# Reshaping a three-helix minibinder against a DUF4440 domain protein

The target is a DUF4440 domain-containing protein from Flavobacterium, with this sequence: MKKLFLFAVLFASSASFAQDSASPEKIVEWFFSGLNQKTPAIMRPLLLNESVNFDTLMYINGEPKVVSRGATDFLNEFSNIPQSIKLEERISNVIVRNYGQTADVHMDYEFYVNDTLQHSGRNYFFLVAVDGQWKIAHTYDTRKSAK

The binder is a 68-residue minibinder, and its starting sequence is: EEEEEDEEEAEKEIEELMRRIEDLLKEQGNENPKEIIKEIKKQMEGMSLEERIAFLRAYIFMVAGPAL

Co-folded model of the target and the binder:
């Protein structure tokens, strides 16, 4: 009986309860985990709503451009990526600032597809606390310009 | 005949997708786009034509806009 109860608590903790009490940095970790697993069902609940934008500062023909994707459109397209393709965000130099009702989490990243580096840069996540849960309200990343 | 024509269409699409990827890499200032293309070709070894198209479309999706 105690072993069954412990399993139930751990399972609930990892699925629902942990999200409700998770820190801003844990929310971002789960977001990258969902991306690496190509699992929109993990990623979608971590977003504030359907209006969240994913923005990137890129250099296109030497000119700075901000490219924007809506999170809903991203996740819909993302679900079409074959499971045989390995995706991996490798992060480092994580900085977390928690202001009580808002938080930011930013880090360096390297993005790999099938173990080949595609691009790198720095990711910035802006989060808000809603009903005791941290939600991603916006993301930016800056891609390194390859010279 | 119909299978051969479908294979020709798939191979043409693969060539177009590969050219598109190389152009995107150049536009974004990648230092060695040809090495990336070479690695993409290596990763597609053993894939069917349909799998290659899906793989290349995933590359364009990840390269053309935000990673997330």
């Amino acid at each position: 009986m105690k072993k069954l109860f412990l399993f139930a608590v751990l399972f609930a903790s990892s699925a629902s309860f942990a999200q409700d009490s998770a820190s801003p940095e844990k929310i971002v970790e789960w977001f990258f985990s969902g991306l690496n697993q190509k699992t929109p069902a993990i990623m979608r609940p971590l977003l504030l709503n359907e209006s969240v934008n994913f923005d990137t500062l890129m250099y296109i023909n030497g000119e700075p451009k901000v490219v924007s994707r809506g999170a809903t459109d991203f996740l819909n397209e993302f679900s079409n990526i074959p499971q045989s393709i390995k995706l991996e965000e490798r992060i480092s130099n994580v900085i977390v600032r928690n202001y009580g009702q808002t938080a930011d989490v930013h880090m360096d990243y390297e993005f790999y597809v099938n173990d080949t580096l595609q691009h790198s840069g720095r990711n910035y996540f802006f989060l808000v606390a809603v009903d005791g849960q941290w939600k991603i309200a916006h993301t930016y990343d800056t891609r390194k310009s390859a010279k | 005949e119909e299978e051969e024509e479908d294979e020709e269409e798939a191979e043409k699409e693969i060539e177009e997708l590969m050219r598109r990827i190389e152009d995107l890499l150049k536009e974004q200032g990648n230092e060695n786009p040809k090495e990336i293309i070479k690695e993409i070709k290596k990763q597609m070894e053993g894939m069917s034509l349909e799998e290659r198209i899906a793989f290349l479309r995933a590359y364009i999706f990840m390269v053309a806009g935000p990673a997330l």

Every structure and every binding outcome described here is computed; none has been measured.

## Helix 3 and the tail behind it

Does E27T + F61M + G65S + A67G affect how the binder binds the target?

It seems to: predicted binding improves, and all four replacements carry forward. Phe61, on helix 3, packs against the target's Arg69, Phe74, Glu77, Phe78 and Ile81, and its backbone hydrogen-bonds to Arg69. Met61 keeps only Glu77, Phe78 and Ile81. On helix 1, Thr27 keeps the backbone-to-backbone hydrogen bond that Glu27 makes with the target's Asn61. In the tail, Ser65 keeps Gly65's backbone hydrogen bond to Arg143, while Gly67, like Ala67, makes only light contacts. Elsewhere, the binder's Asn30 side chain gains a hydrogen bond to the backbone of Gln118, and its Leu68 gains packing on Phe111. Those gains may outweigh the losses at 61, but no single replacement can be credited.

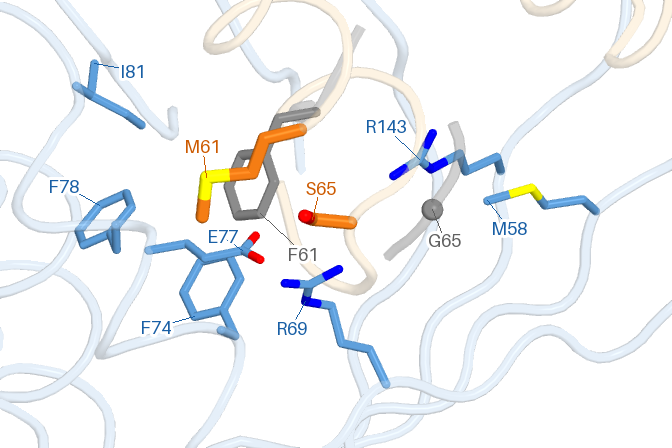
Close-up of F61M and G65S, with the old side chains in gray, the new ones in orange and the target's residues, including Arg69, Phe74, Phe78 and Arg143, in blue. In every panel, a dashed line is a polar contact in that particular model; a bond that most other predictions lack is treated as absent in the text.

Is the E39Q + M62F variant likely to gain or lose affinity for the target?

Likely to gain, by the prediction, so both replacements join the running best. Met62, on helix 3, sits among the target's Ile81, Leu87, Phe111 and Val113; Phe62 keeps all four and adds Ile85. On helix 2, Glu39 packs on the target's Thr116, which Gln39 only grazes. The binder's Leu68 gains Phe78, while Asn30 loses its hydrogen bond to Gln118 and Tyr59 its packing on Val113. The inference is that a large aromatic ring suits these nonpolar surroundings, though E39Q, which removes a negative charge, may contribute too.

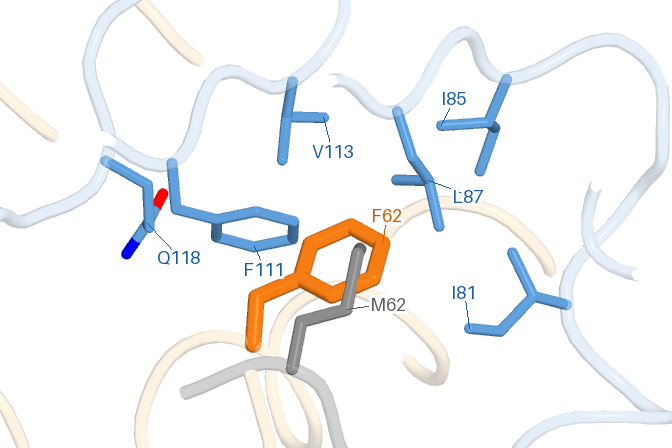
Close-up of M62F beside the target's Ile81, Ile85, Leu87, Phe111, Val113 and Gln118.

## Positions 39, 43 and 59, on helices 2 and 3

Which is predicted to bind the target more tightly, the Q39I + Y59V variant or the running best?

The running best, by a wide margin, so neither replacement is kept. Tyr59, on helix 3, both hydrogen-bonds to the target's Gln118 and packs against it, while Gln39 only grazes Thr116. The model does not place the variant reliably, so there are no trustworthy new contacts to read. A likely factor is that valine has no polar group to offer Gln118, but Q39I changes at the same time and could share the blame.

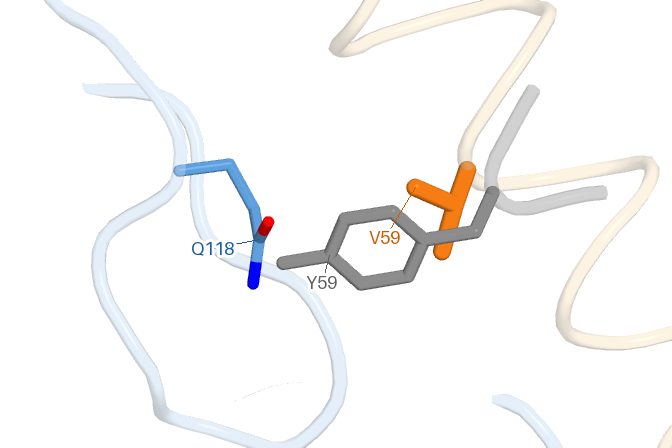
Close-up of Y59V next to the target's Gln118.

Does Q39M + Q43F + Y59N + F62M affect how the binder binds the target?

It seems to: predicted binding weakens severely, and the running best stands. Before the change, Gln43 on helix 2 hydrogen-bonds to the target's Asn114, and Tyr59 on helix 3 does the same with Gln118. Phe62 fills the space between Ile81, Ile85, Leu87, Phe111 and Val113, while Gln39 touches Thr116 lightly. None of the four new side chains has a dependable position. One plausible cost is that phenylalanine at 43 cannot hydrogen-bond to Asn114 through its side chain. With four replacements made at once, their separate effects stay hidden.

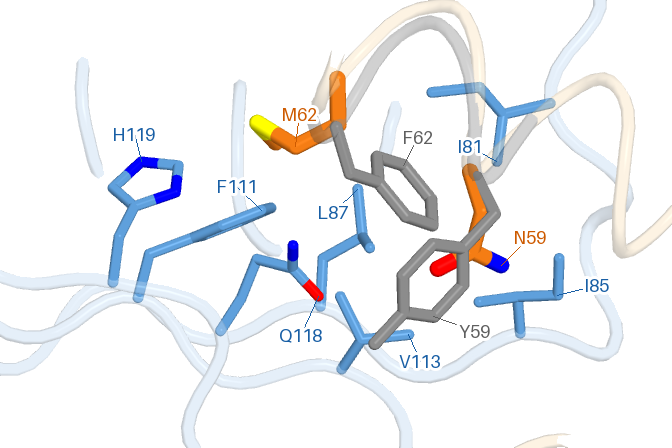
Close-up of F62M and Y59N, laid onto the earlier design's pose, with the target's Ile81, Ile85, Leu87, Phe111, Val113, Gln118 and His119.

## The loop at 28 to 30 and the tail from 65 to 68

Is the N30V + L68Y variant likely to gain or lose affinity for the target?

Likely to lose affinity, and the predicted loss is large; the running best is unchanged. Leu68, in the tail, packs among the target's Leu35, Phe74, Phe78 and Phe111, and its backbone hydrogen-bonds to His119. Asn30, in the loop after helix 1, lightly touches Ser145 and Ala146. The variant's pose is too uncertain to show what replaces these contacts. Tyrosine would bring a polar hydroxyl into a largely nonpolar pocket, which may be unfavorable, but N30V also removes a polar side chain, so the cause is not isolated.

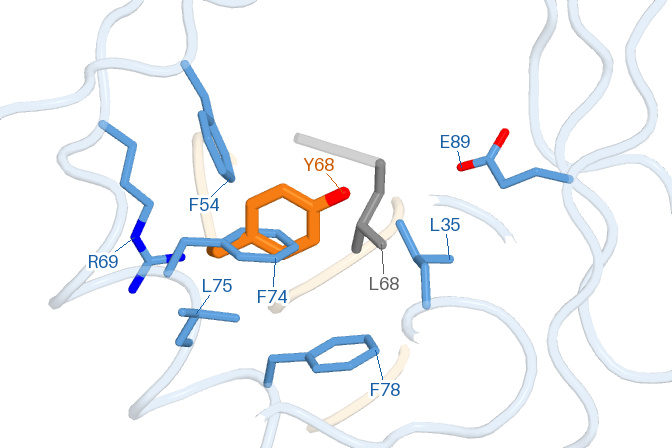
Close-up of L68Y, laid onto the earlier design's pose, near the target's Leu35, Phe54, Arg69, Phe74, Leu75, Phe78 and Glu89.

Which is predicted to bind the target more tightly, the Q28V + S65Y variant or the running best?

The running best; the variant is plainly weaker in the prediction and is dropped. Ser65 in the tail hydrogen-bonds to the target's Arg69, and its backbone does so to Arg143. Tyr65 packs on Arg69 but loses both hydrogen bonds. At the end of helix 1, Val28 packs on Met58, which Gln28 only grazes. There are gains elsewhere: Gly29 forms a backbone-to-backbone hydrogen bond with Ala146, the Asn30 side chain bonds to the backbone of Gln118, and Gln39 packs on Thr116. Leu68, however, loses Phe78. Perhaps the polar contacts lost at 65 cost more than these gains return.

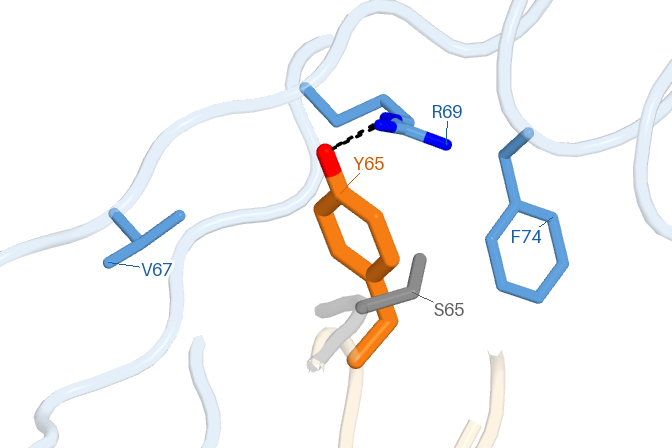
Close-up of S65Y beside the target's Val67, Arg69 and Phe74.

Does P66L affect how the binder binds the target?

It seems to: predicted binding weakens greatly, and Pro66 stays. This is a single replacement, so the effect belongs to it alone. Pro66, in the tail, packs against the target's Phe54, Thr56, Val67, Ser68 and Arg69; Leu66 has no reliable modelled position. Leucine is nonpolar too, so polarity does not account for the loss. Proline's stiffer backbone may be what matters here, although the contacts cannot confirm it.

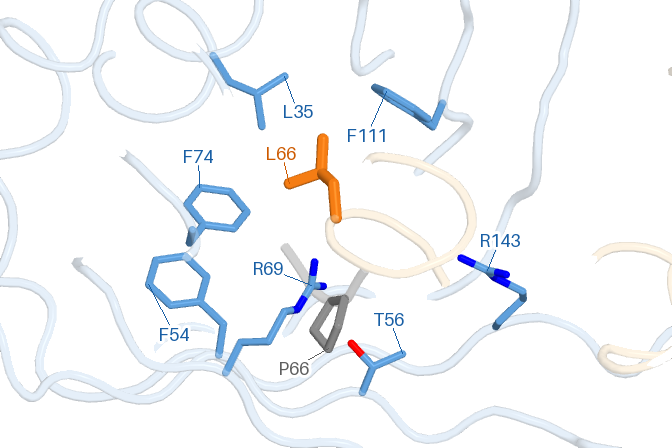
Close-up of P66L near the target's Leu35, Phe54, Thr56, Arg69, Phe74, Phe111 and Arg143.

Is the Q28F + F55Q + F62N + S65M variant likely to gain or lose affinity for the target?

Likely to lose affinity, again by a large predicted margin, and nothing carries forward. On helix 3, Phe55 packs on the target's Ile85, and Phe62 sits among Ile81, Ile85, Leu87, Phe111 and Val113. Ser65 supplies hydrogen bonds to Arg69 and, from its backbone, to Arg143, while Gln28 makes only light contacts. The new side chains cannot be placed with confidence. Putting polar glutamine and asparagine against nonpolar target residues is a probable cost, but the four replacements cannot be separated.

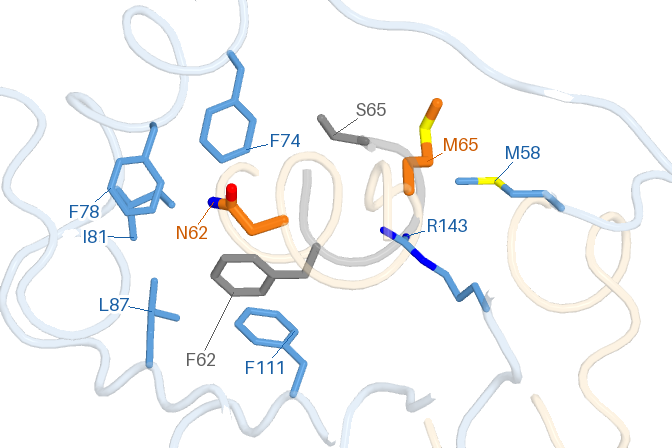
Close-up of F62N and S65M, laid onto the earlier design's pose, with the target's Met58, Phe74, Phe78, Ile81, Leu87, Phe111 and Arg143.

Which is predicted to bind the target more tightly, the N30D variant or the running best?

The running best, and by a large margin, so Asn30 remains. Asn30 touches the target's Ser145 and Ala146 lightly; Asp30 holds no lasting contact. Other parts of the binder shift as well. Gln28 gains Met58, Gln43 gains Thr116 and Ala54 gains Pro82, but Gln43 loses its hydrogen bond to Asn114, Tyr59 loses its own to Gln118, and Phe62 loses Ile85. The two side chains are close in size, so the added negative charge is the likeliest culprit, though the contacts do not show how it acts.

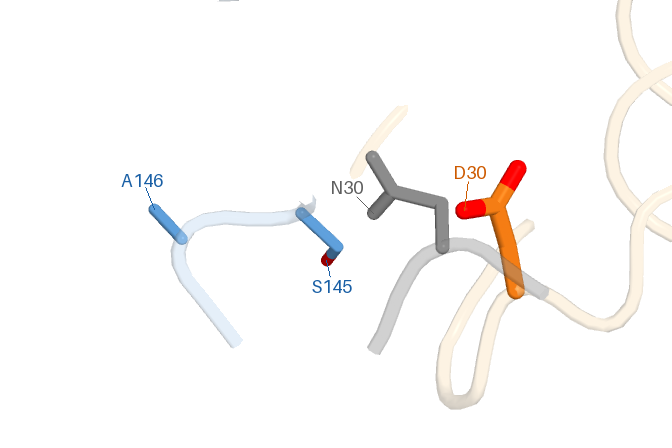
Close-up of N30D beside the target's Ser145 and Ala146.

Does N30G + L68Y affect how the binder binds the target?

It seems to: predicted binding weakens drastically, and the running best holds its place. The starting contacts are familiar: Asn30 lightly touches the target's Ser145 and Ala146, while Leu68 packs among Leu35, Phe74, Phe78 and Phe111 and bonds through its backbone to His119. Neither new residue gets a trustworthy position. Tyrosine's polar hydroxyl again looks poorly matched to the nonpolar pocket. Yet position 30 changes in both steps that test L68Y, and N30D alone is costly, so the fault cannot be pinned on 68.

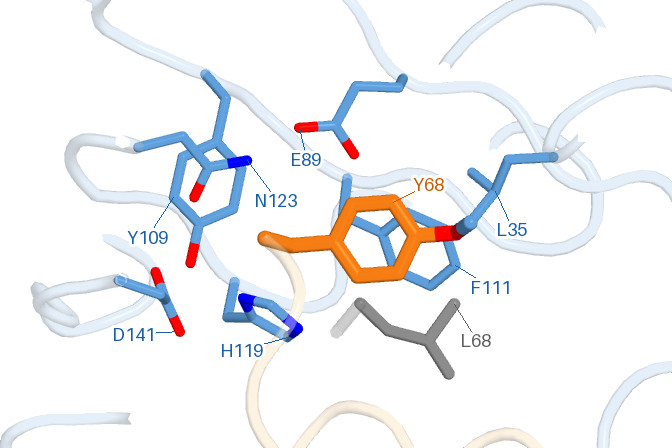
Close-up of L68Y with the target's Leu35, Glu89, Tyr109, Phe111, His119, Asn123 and Asp141.

## Positions 55, 59 and 68, around the nonpolar pocket

Is the F55V + L68F variant likely to gain or lose affinity for the target?

Likely to gain affinity, according to the prediction, and both replacements enter the running best. Phe68 keeps Leu68's packing on the target's Leu35, Phe74, Phe78 and Phe111, adds Ile81, and retains the backbone hydrogen bond to His119. Val55, on helix 3, still packs on Ile85 despite being smaller. Gln39 gains Thr116, and Phe62's backbone gains a hydrogen bond to Arg143. Tyr59 trades its hydrogen bond and packing with Gln118 for packing on Val113. A larger, fully nonpolar ring at 68 may fill the pocket better, but the two replacements are not tested apart.

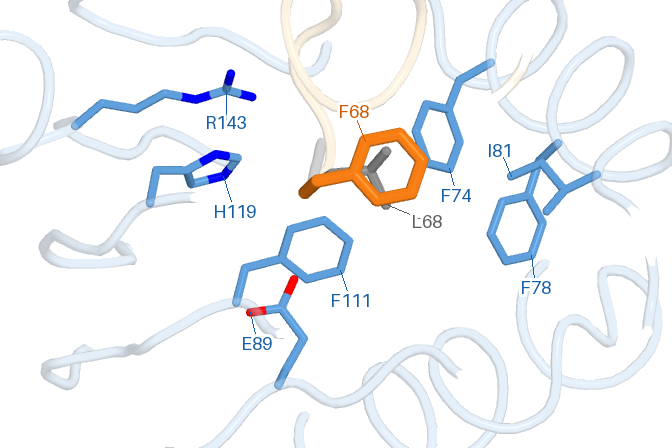
Close-up of L68F among the target's Phe74, Phe78, Ile81, Glu89, Phe111, His119 and Arg143.

Which is predicted to bind the target more tightly, the M47A + Y59I variant or the running best?

The running best, with a large predicted gap, so both replacements are discarded. Tyr59 now packs on the target's Val113, and Met47, in the loop between helices 2 and 3, grazes Ser84. The variant's own contacts are not modelled reliably. Isoleucine is nonpolar and might be expected to suit Val113, so the loss of tyrosine's polar hydroxyl is one possible reason. M47A also trims a side chain, and its share is unknown.

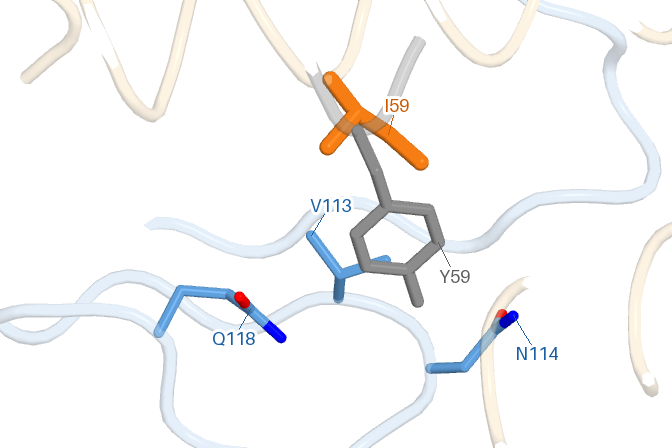
Close-up of Y59I near the target's Val113, Asn114 and Gln118.

## Helix 1 and its partners across the interface

Does T27E affect how the binder binds the target?

It doesn't appear to: predicted binding is about the same, and the running best keeps Thr27. Both residues pack on the target's Asn61 and share a backbone-to-backbone hydrogen bond with it. With Glu27, the Asn30 side chain also gains a hydrogen bond to the backbone of Ala146, without a visible benefit. Because the hydrogen bond at 27 comes from the backbone, the side chain probably matters little.

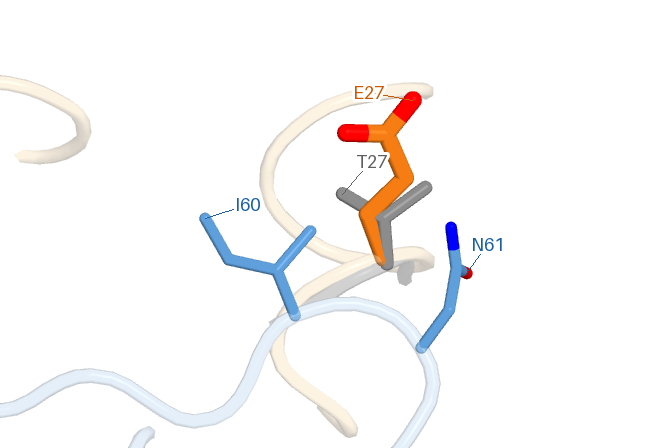
Close-up of T27E beside the target's Ile60 and Asn61.

Is the E4G + T27E + Y59Q + F62I variant likely to gain or lose affinity for the target?

Likely neither; affinity is predicted to hold, and the running best is not replaced. Position 4, on helix 1, has no lasting target contact before or after, and Glu27 repeats Thr27's contacts with Asn61. Gln59 only grazes Val113 and Gln118. Ile62 keeps Phe111 and Val113 but gives up Ile81, Ile85, Leu87 and the backbone hydrogen bond to Arg143. The result may hold because 59 stays polar and 62 stays nonpolar, though offsetting effects are possible.

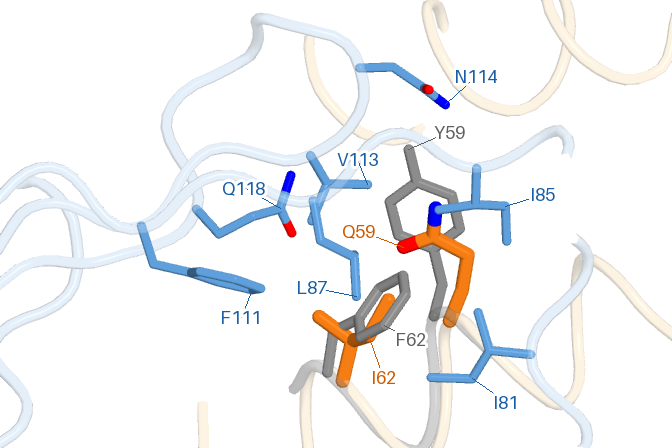
Close-up of F62I and Y59Q with the target's Ile81, Ile85, Leu87, Val113, Asn114 and Gln118, among others.

Which is predicted to bind the target more tightly, the Q28A + F68L variant or the running best?

Neither; they look equivalent, and the running best keeps Gln28 and Phe68. Gln28 packs on the target's Ile60, whereas Ala28 only brushes Tyr59. Leu68 holds on to Leu35, Phe74, Phe111 and the backbone hydrogen bond to His119, but loses Phe78 and Ile81. Phe62's backbone also loses Arg143. Leucine is nonpolar like phenylalanine, which may be enough for this pocket. That leaves the value of the larger ring at 68 in doubt.

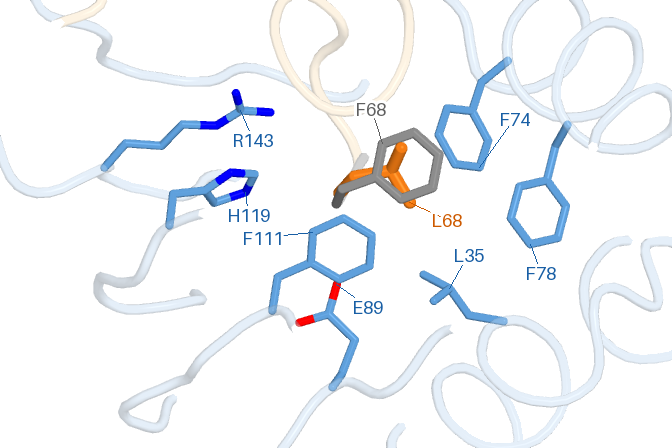
Close-up of F68L near the target's Leu35, Phe74, Phe78, Glu89, Phe111, His119 and Arg143.

## Helix 2 and helix 3, side by side

Does Q39I + A54E + A58M + V63M affect how the binder binds the target?

It seems to: predicted binding weakens by a large amount, and none of the four is kept. Yet the local contacts mostly survive. Ile39 still packs on the target's Thr116, Glu54 packs on Pro82 where Ala54 only grazes it, Met58 adds Ile85 to Ile81, and Met63 keeps the backbone hydrogen bond to Arg143. Tyr59 gains Gln118, Phe62 gains Phe78 and Phe68 gains Phe31. Against that, Gln43 loses its hydrogen bond to Asn114, Phe62 loses Ile85 and Phe68 loses Phe78. These contacts do not fully explain so large a drop; added bulk along helix 3 may be part of it.

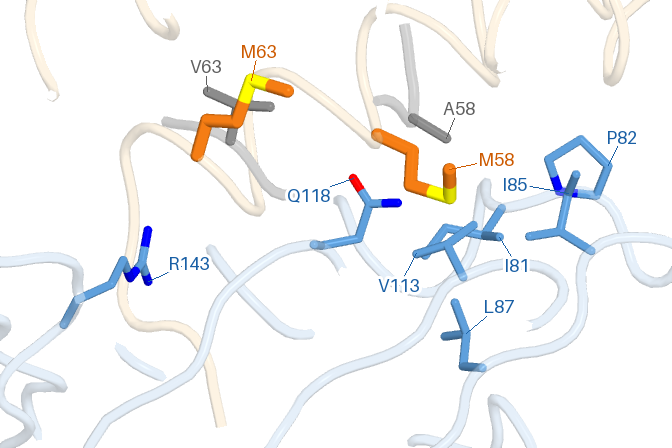
Close-up of A58M and V63M with the target's Ile81, Pro82, Ile85, Leu87, Val113, Gln118 and Arg143.

Is the Q43T variant likely to gain or lose affinity for the target?

Likely to gain affinity, by the prediction, and this lone replacement becomes part of the running best. Thr43, on helix 2, keeps the hydrogen bond to the target's Asn114 that Gln43 makes. Around it, Gly29 gains a backbone-to-backbone hydrogen bond with Ala146, the Asn32 side chain gains one to the backbone of Leu117, and Glu35 packs on Thr116. Phe62's backbone loses Arg143. Threonine is smaller but still polar, which may let the neighboring residues settle closer without giving up Asn114.

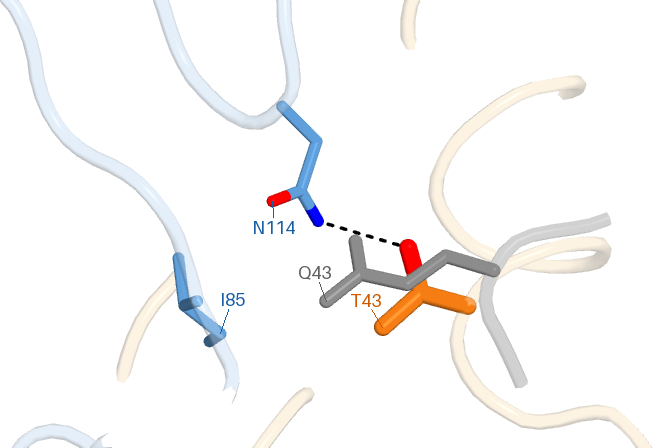
Close-up of Q43T beside the target's Ile85 and Asn114.

## The finished interface

The last running best is the overall best, and it is predicted to bind far better than the starting design. It combines E27T + E39Q + Q43T + F55V + F61M + M62F + G65S + A67G + L68F, and its sequence is: EEEEEDEEEAEKEIEELMRRIEDLLKTQGNENPKEIIKQIKKTMEGMSLEERIAVLRAYIMFVASPGF

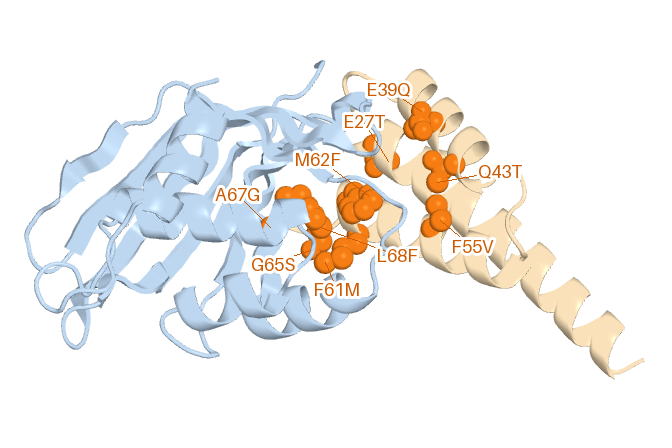
The whole final complex, with the target in pale blue, the binder in pale orange and the side chains that differ from the start as orange spheres.

## What this target wants from a binder

The predictions favor a nonpolar core on helix 3 and the tail. Position 62 wants a nonpolar side chain: phenylalanine serves well, isoleucine appears tolerated, and asparagine appears only in a failing combination. Position 68 accepts phenylalanine or leucine; tyrosine is best avoided, though it is never tested alone. Valine suffices at 55 against Ile85, and methionine at 61 sits well by Phe78 and Ile81. Proline at 66 is worth keeping, since its replacement by leucine alone is costly.

Around that core, polar side chains matter. Position 43 favors a small one that can reach Asn114, and threonine is the clearest single gain. Asparagine at 30 should not become aspartate. Serine at 65 offers hydrogen bonds to Arg69 and Arg143, and the bulkier replacements there come with losses. Tyrosine at 59 looks safe and glutamine tolerable, while valine and isoleucine appear only in failing combinations, as does isoleucine at 39.

Position 27 has freedom, because its backbone makes the key contact, and 28 seems to tolerate alanine. Adding bulk at 54, 58 and 63 together is unpromising, although which of them does the harm remains open.